Reshaping a nanobody against a T9SS sorting domain

The target is a T9SS type A sorting domain-containing protein from a Flavobacteriales bacterium, and the sequence here may be just one domain of it. The site spans several strands and their neighboring loops, mixing greasy side chains with charged ones.

Target: MQSGVYIYPNPIKENVTIRINNFNGNIQTEVYDLIGHRLQSTNETTFSLQDYAIEIYILKVAYGDKLQEVKVIKQ

Starting nanobody (VHH, 122 residues): QVQLQESGGGLVQAGGSLRLSCAASGNIGSTDFMGWYRQAPGKEREFVAGIVGEDYKLYADSVKGRFTISRDNAKNTVYLQMNSLKPEDTAVYYCAVVDMAPNRPREESVYWGQGTQVTVSS

The two are predicted to dock like this:
Amino acid sequence: MQSGVYIYPNPIKENVTIRINNFNGNIQTEVYDLIGHRLQSTNETTFSLQDYAIEIYILKVAYGDKLQEVKVIKQ
Amino acid sequence: QVQLQESGGGLVQAGGSLRLSCAASGNIGSTDFMGWYRQAPGKEREFVAGIVGEDYKLYADSVKGRFTISRDNAKNTVYLQMNSLKPEDTAVYYCAVVDMAPNRPREESVYWGQGTQVTVSS
Repeated sequence: MQSGVYIYPNPIKENVTIRINNFNGNIQTEVYDLIGHRLQSTNETTFSLQDYAIEIYILKVAYGDKLQEVKVIKQ
Repeated sequence: QVQLQESGGGLVQAGGSLRLSCAASGNIGSTDFMGWYRQAPGKEREFVAGIVGEDYKLYADSVKGRFTISRDNAKNTVYLQMNSLKPEDTAVYYCAVVDMAPNRPREESVYWGQGTQVTVSS
């Protein structure tokens, strides 16, 4: 069985939640715009994009020794 | 491996209209974002409008009601119809295509065009 990173809701209006199946360790998330600016870094599993403009963002999710990038839609 | 070609920019009087096109060549994923960003002199590139898949449309607040995004999937082309243009819309407009598949780094999933100038005179 392979663990996966789930990010919801998507599209996102305010708060976004990260869940990772079969993982109970610490999660570190960085949020980037498409130009490559880092906009936020957090170790919370739920955090806010309330002040973000409507567009596509990239979440880089580090957990354990893994890194996964996920594109999300802010509306 | 995606190449983008914008067209349709130009000089127009305030209140006028322009239609931008962006044709994509190469392999585009089955679910993607196609859209437009713009960059005015001395400012950072900002989102304008885009479409995810066939019909999920996004607009920046500053363009809602004036701009319309559409796409022709047979031609791999996205269009931006710009109506009621204002001097504040003056910018280089860049086409963007994003492969929305997970587990792809930005350098392999985000593609930019060369830009097309839009100038709106008062």

Residues are numbered sequentially along each chain, with no antibody scheme. All structures are computed, and each binding verdict is a prediction from the modeled interface, not a measurement.

At the start, the binder's F33 touches target I56, and its CDR2 covers target P11, I54 and I73. The framework meets target L34, I35, I54 and E55, while CDR3 runs along target Q68, E69 and K71. Each mutant is compared with the baseline, the best design so far.

1. Is the D99N mutant predicted to be the better binder? Result: No, it is predicted to be comparable. This CDR3 residue hydrogen-bonds to target K71 through its backbone, which asparagine does just as aspartate did. Binder M100 slips off target I56, and the baseline stays.

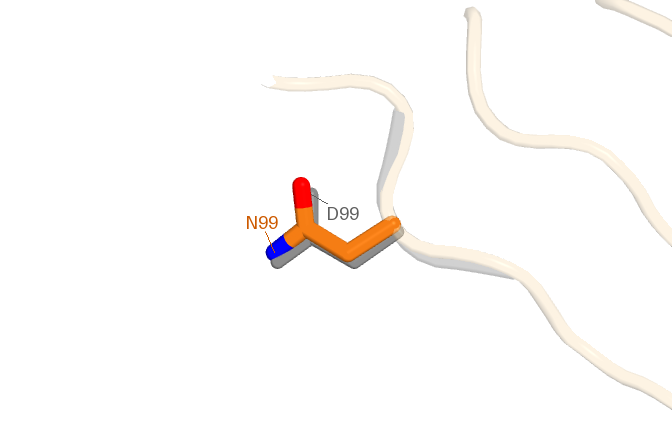
D99N, with no target residue near enough to draw; close-ups show old side chains in gray, new ones in orange and target residues in blue. Here and below, any dashes link polar atoms that lie close in one sampled model; some don't hold up in repeat predictions, and the text doesn't count them.

2. Does N103K weaken or strengthen the modeled grip? Result: It strengthens it. In CDR3, lysine gives up asparagine's hydrogen bond and packing with target Q68 but keeps the backbone pairing with target E69. Binder R104 and R106 lose contacts, while P102 settles against target Q68 and V70, and P105 against target L67. The gain may come from this repacking of the loop. N103K joins the baseline.

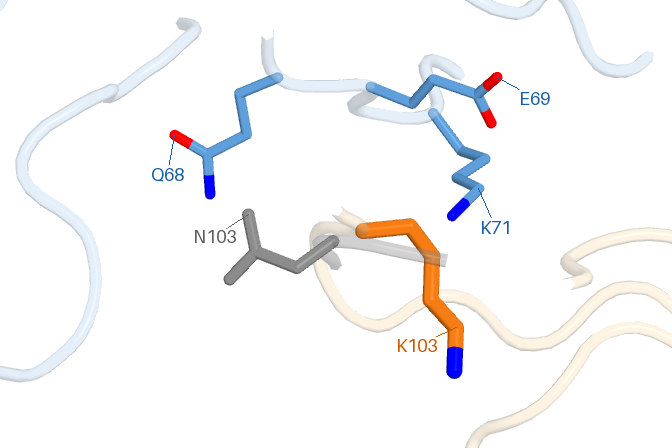
N103K beside target Q68, E69 and K71.

3. Does K103T undermine what the baseline does well? Result: No, it is predicted to keep pace. Threonine preserves the backbone pairing with target E69 and adds a hydrogen bond to target K71. Perhaps offsetting that, binder S109 loses its bonds to both, and P102 leaves target V70. Lysine stays for now.

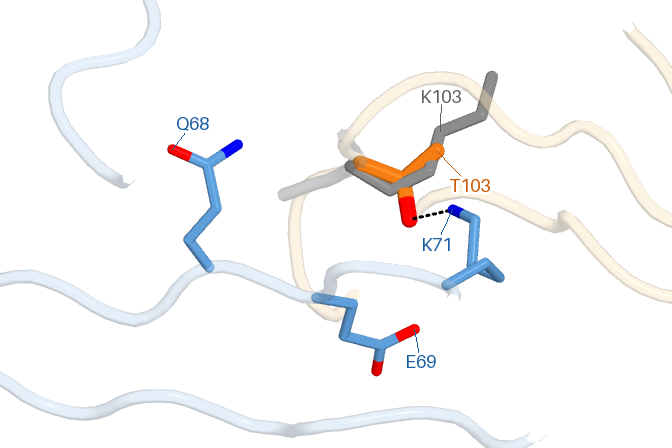
K103T with target Q68, E69 and K71.

4. Does R104D weaken predicted binding? Result: Yes, it does. The CDR3 arginine only grazes target L67, and aspartate finds no lasting partner. The losses lie elsewhere: binder V98 leaves target L34, A101 loses its backbone bond to target K71, and P102 leaves target Q68. That suggests an indirect effect on the loop's shape.

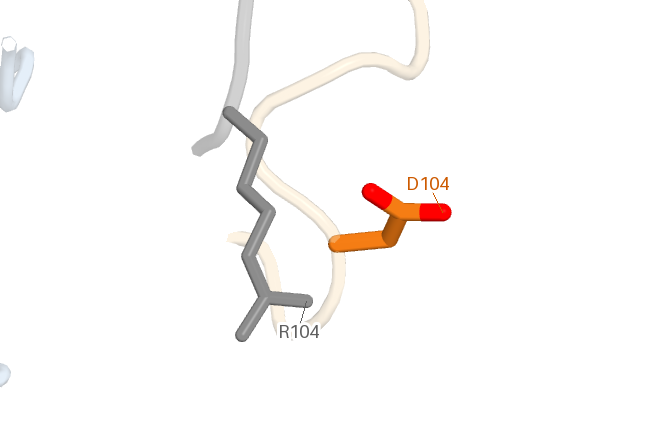
R104D, with the old binder laid onto the new pose and no target residue close enough to draw.

5. Would F33L, K103L and P105I together bind better or worse than the baseline? Result: Worse, in the model. Leucine at CDR1 position 33 still reaches target I56. In CDR3, however, position 103 loses its backbone pairing with target E69, position 105 leaves target L67, and A101 no longer bonds to target K71. Removing a stiff proline may loosen the loop, though no change is tested alone.

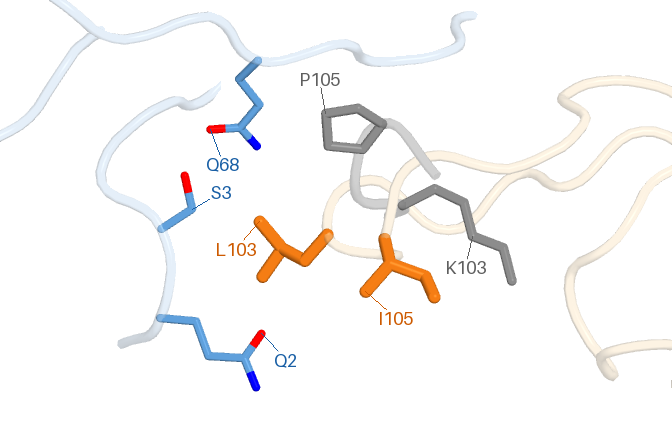
K103L and P105I near target Q2, S3 and Q68, with the old binder laid onto the new pose.

6. Is S109D expected to increase affinity? Result: No, a decrease is expected. This CDR3 serine hydrogen-bonds to both E69 and K71 of the target. Aspartate forms a salt bridge with the lysine but also sits close to the negative glutamate, and that repulsion plausibly outweighs the benefit. Binder P102 also loses target V70.

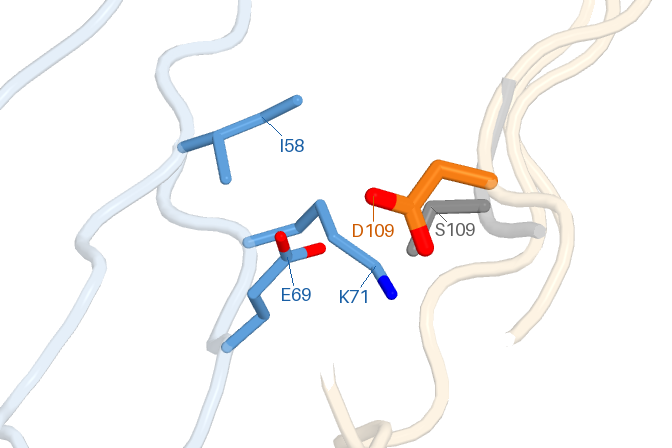
S109D among target I58, E69 and K71.

7. Is the mutant with Y56L, P102I, K103T and E108K predicted to be the better binder? Result: Yes, it is. In CDR2, leucine keeps target I73 but gives up tyrosine's contact with target P11 and hydrogen bond to target Q75. In CDR3, I102 retains target Q68 and V70 and reaches target V5, while T103 again bonds to target K71 as S109 lets go. Position 108 has no stable contact either way. K103T was neutral alone, so the wider hydrophobic reach at 102 is a plausible but unproven contributor. All four changes enter the baseline.

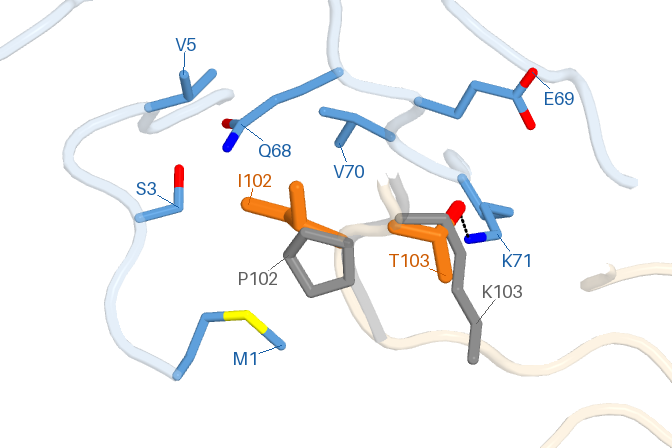
P102I and K103T with target M1, S3, V5 and Q68 through K71.

8. On this baseline, does D99N weaken or strengthen the modeled grip? Result: Neither, the grip is essentially unchanged. The backbone bond to target K71 survives again, so the charge here seems to matter little. Aspartate stays.

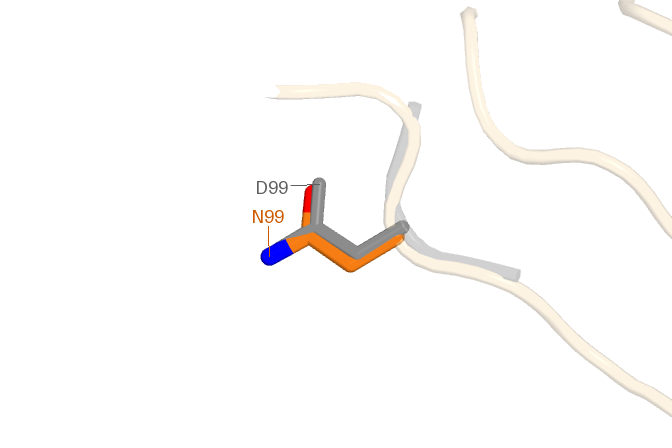
D99N, with no target residue within drawing range.

9. Do L58E, Y59L, A101E and I102S undermine the baseline? Result: Yes, predicted binding falls sharply. The mutant has no reliable modeled position, so only the old contacts offer clues. In CDR2, L58 lay against target I54 and I73, and Y59 brushed I54. In CDR3, A101 bonded to target K71, and I102 covered target V5, Q68 and V70. Putting glutamate and serine against those greasy patches is a likely cost.

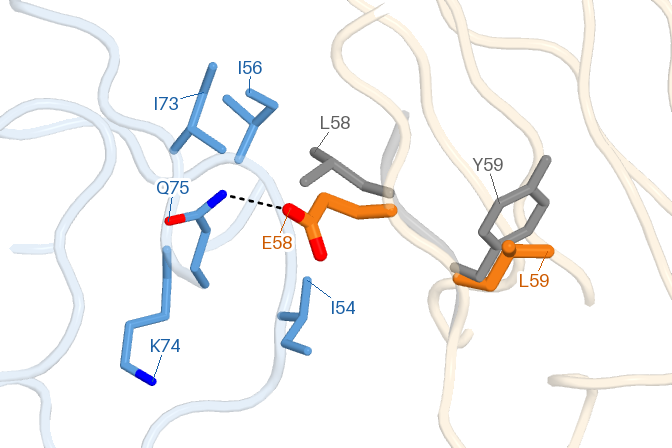
L58E and Y59L with target I54, I56, I73, K74 and Q75.

10. Do L56V, M100R and S109Y weaken predicted binding? Result: Yes, greatly. The model cannot place this mutant with confidence. Binder M100 lay across target I56, K71 and I73, an awkward home for a positive arginine. Valine also shortens the side chain facing target I73, and tyrosine adds bulk near target E69 and K71. Any of these could contribute.

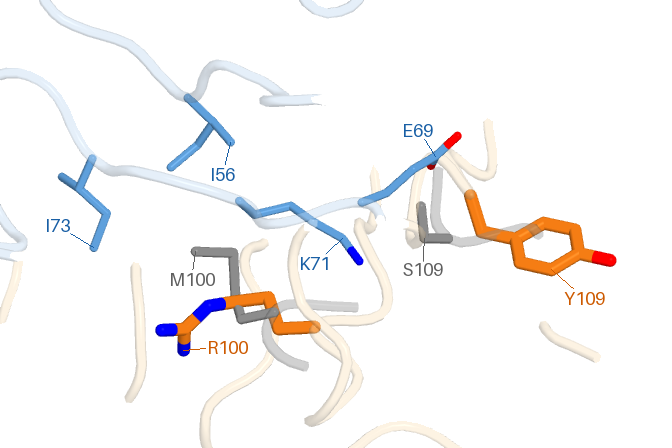
M100R and S109Y laid onto the earlier design's pose, with target I56, E69, K71 and I73.

11. Would Y59A, V98W and P105V bind better or worse than the baseline? Result: Far worse, by prediction. No trustworthy pose emerges. Binder V98 sat against target L34 and K71, where tryptophan may simply be too large. The mutant also removes the proline touching target L67 and the tyrosine skimming target I54, so the blame remains uncertain.

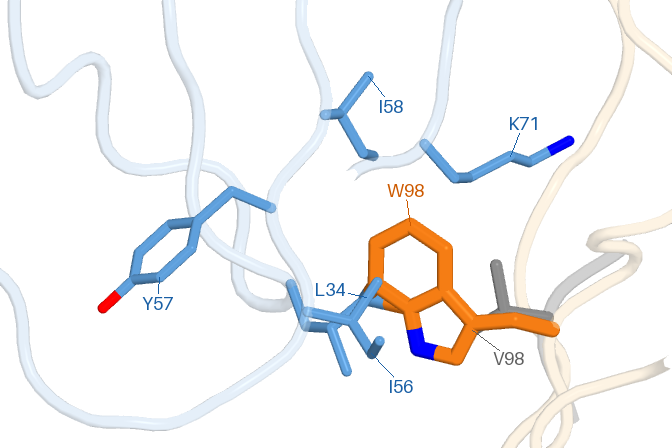
V98W with target L34, I56, Y57, I58 and K71.

12. Are V52K, Y59W, D99Q and I102L expected to increase affinity? Result: No, a large decrease is expected. The binding position is again uncertain. In CDR2, V52 rested on target I73, a poor partner for a charged lysine. That is one suspect, but it cannot be separated from the bulkier residue at 59 or the two CDR3 changes beside the target's E69 to K71 stretch.

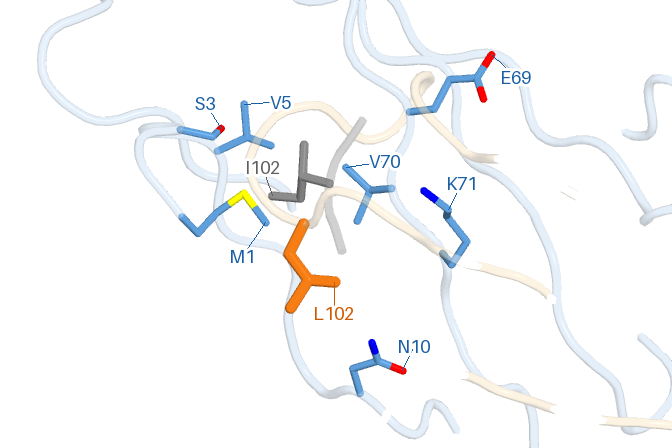
I102L laid onto the earlier design's pose, with target residues including V5, V70 and K71.

13. Is the mutant with F33Y, V52L and L56A predicted to be the better binder? Result: No, it is predicted to be worse. Tyrosine keeps the contact with target I56, which binder V98 now shares. But L52 only brushes target I73, and both A56 and M100 lose it. Thinner coverage of that isoleucine is a reasonable explanation.

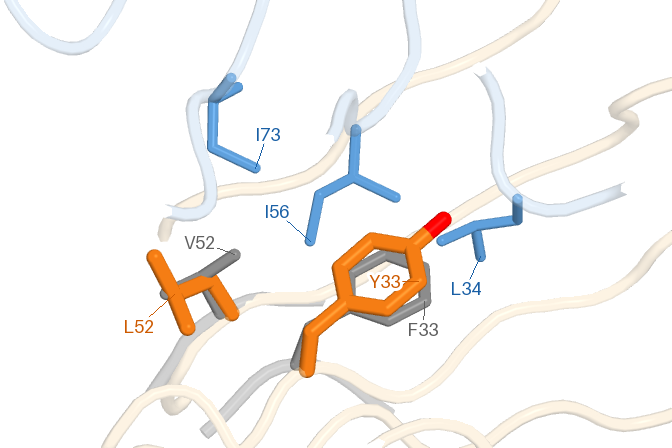
F33Y and V52L with target L34, I56 and I73.

14. Do V52I, L56D, A101S and I102G weaken or strengthen the modeled grip? Result: They weaken it. Binder I52 still meets target I73, but D56 does not. S101 loses the backbone bond to target K71, and glycine has no side chain to cover target V5, Q68 and V70. Binder T103 and P105 lose contacts too, apparently more than new ones from S109 and V110 can repay.

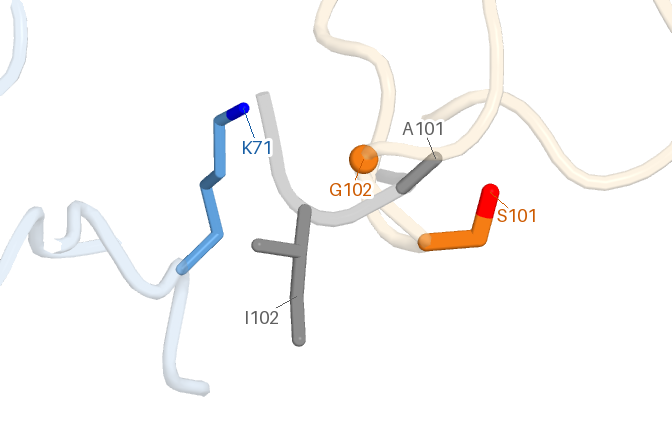
I102G and A101S near target K71, with the old binder laid onto the new pose.

15. Do T31D, R104D and R106S undermine the baseline? Result: No, they are predicted to build on it. None of the new residues, one in CDR1 and two in CDR3, holds a lasting target contact. Elsewhere, binder L56 gains target P11 and V98 gains target I56, while I102 leaves target Q68 and V70 and takes over A101's backbone bond to target K71. The contacts do not clearly explain the gain. R104D hurt alone on an earlier baseline, so its effect may depend on its company. All three changes are kept.

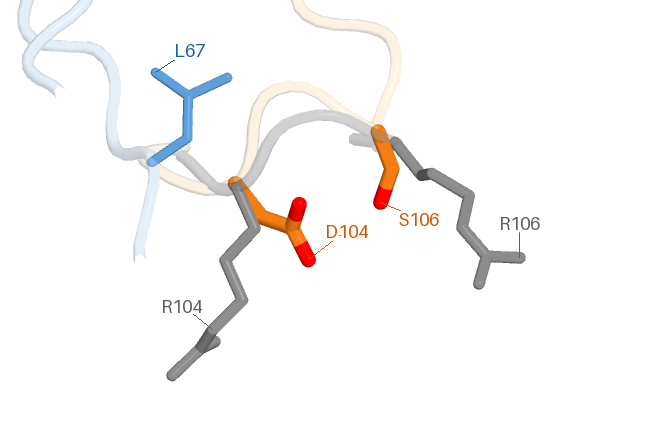
R104D and R106S near target L67.

16. Do V98P, D99E and M100L weaken predicted binding? Result: Yes, by a wide margin. Binder P98 keeps only target L34, and L100 trades target I56 and I73 for V70. The backbone bonds from binder positions 99, 102 and 103 to target K71 and E69 disappear, although binder D32 gains a salt bridge to K71. Proline may be distorting the base of CDR3.

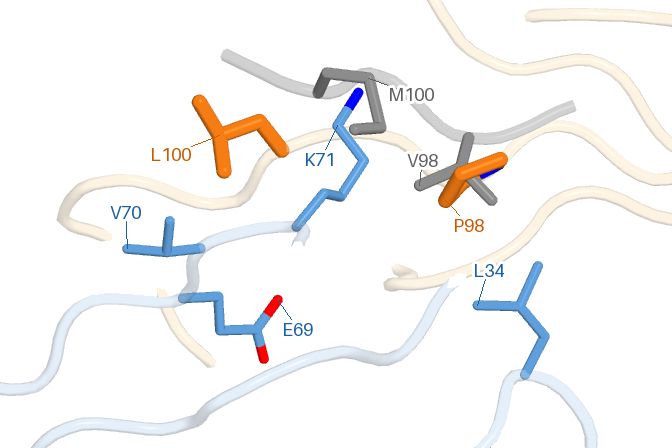
M100L and V98P with target L34, E69, V70 and K71, with the old binder laid onto the new pose.

17. Would L56I, Y59A and M100L bind better or worse than the baseline? Result: Neither, the prediction is about the same. The new isoleucine keeps target P11 but not I73, L100 keeps only target K71, and position 59 still just skims target I54. Binder D99 loses its backbone bond, while P105 gains target E69. This tolerance suggests that Y59A and M100L were not the main trouble in mutants 11 and 16. The baseline stays.

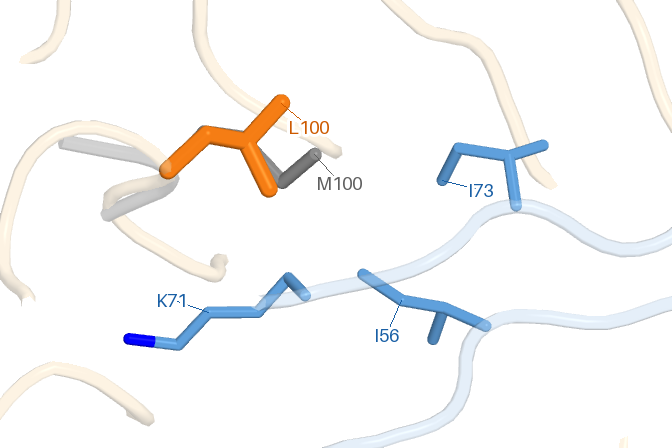
M100L with target I56, K71 and I73.

18. Are F33T, I102E and S109Y expected to increase affinity? Result: No, a steep decrease is expected. Binder T33 keeps target I56 and adds a hydrogen bond to target K71. But binder positions 99 and 102 lose their backbone bonds to K71, and Y109 leans on target E69 in place of serine's bonds to both. Disruption of this network probably outweighs the scattered new contacts.

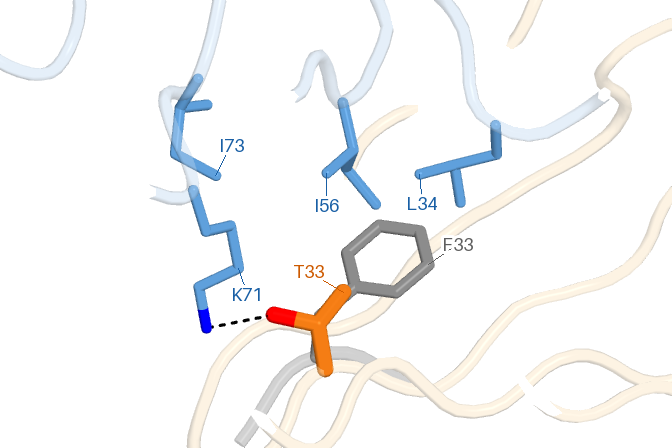
F33T with target L34, I56, K71 and I73.

The best design is mutant 15, carrying T31D, Y56L, P102I, N103T, R104D, R106S and E108K. It is predicted to bind far better than the start, with a confidently modeled interface.

Final sequence: QVQLQESGGGLVQAGGSLRLSCAASGNIGSDDFMGWYRQAPGKEREFVAGIVGEDLKLYADSVKGRFTISRDNAKNTVYLQMNSLKPEDTAVYYCAVVDMAITDPSEKSVYWGQGTQVTVSS

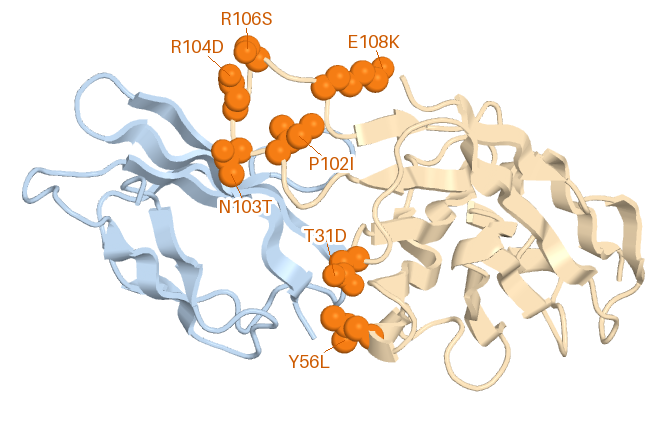
The final complex, with the target pale blue, the binder pale orange and side chains that differ from the start as orange spheres.

So what does this target want? The predictions favor hydrophobic cover on its greasy patches: binder F33 and V98 on target I56, V52 and L58 on target I73, and a residue such as leucine at 56 near target P11. The framework, never varied, supplies Y37, R45, F47 and W112 around target L34, I35, I54 and E55.

At target E69 and K71, the predictions favor backbone hydrogen bonds from CDR3 positions 99, 102 and 103, with a small neutral serine at 109. Isoleucine at 102 and proline at 105 accompany the best result, while 99 accepts aspartate or asparagine and 103 lysine or threonine.

The predictions disfavor aspartate at 109. With less certainty, since these changes came in groups, they also argue against charges at 52, 56, 58 and 100, tryptophan or proline at 98, tyrosine at 109, glycine or polar residues at 102, and replacing P105.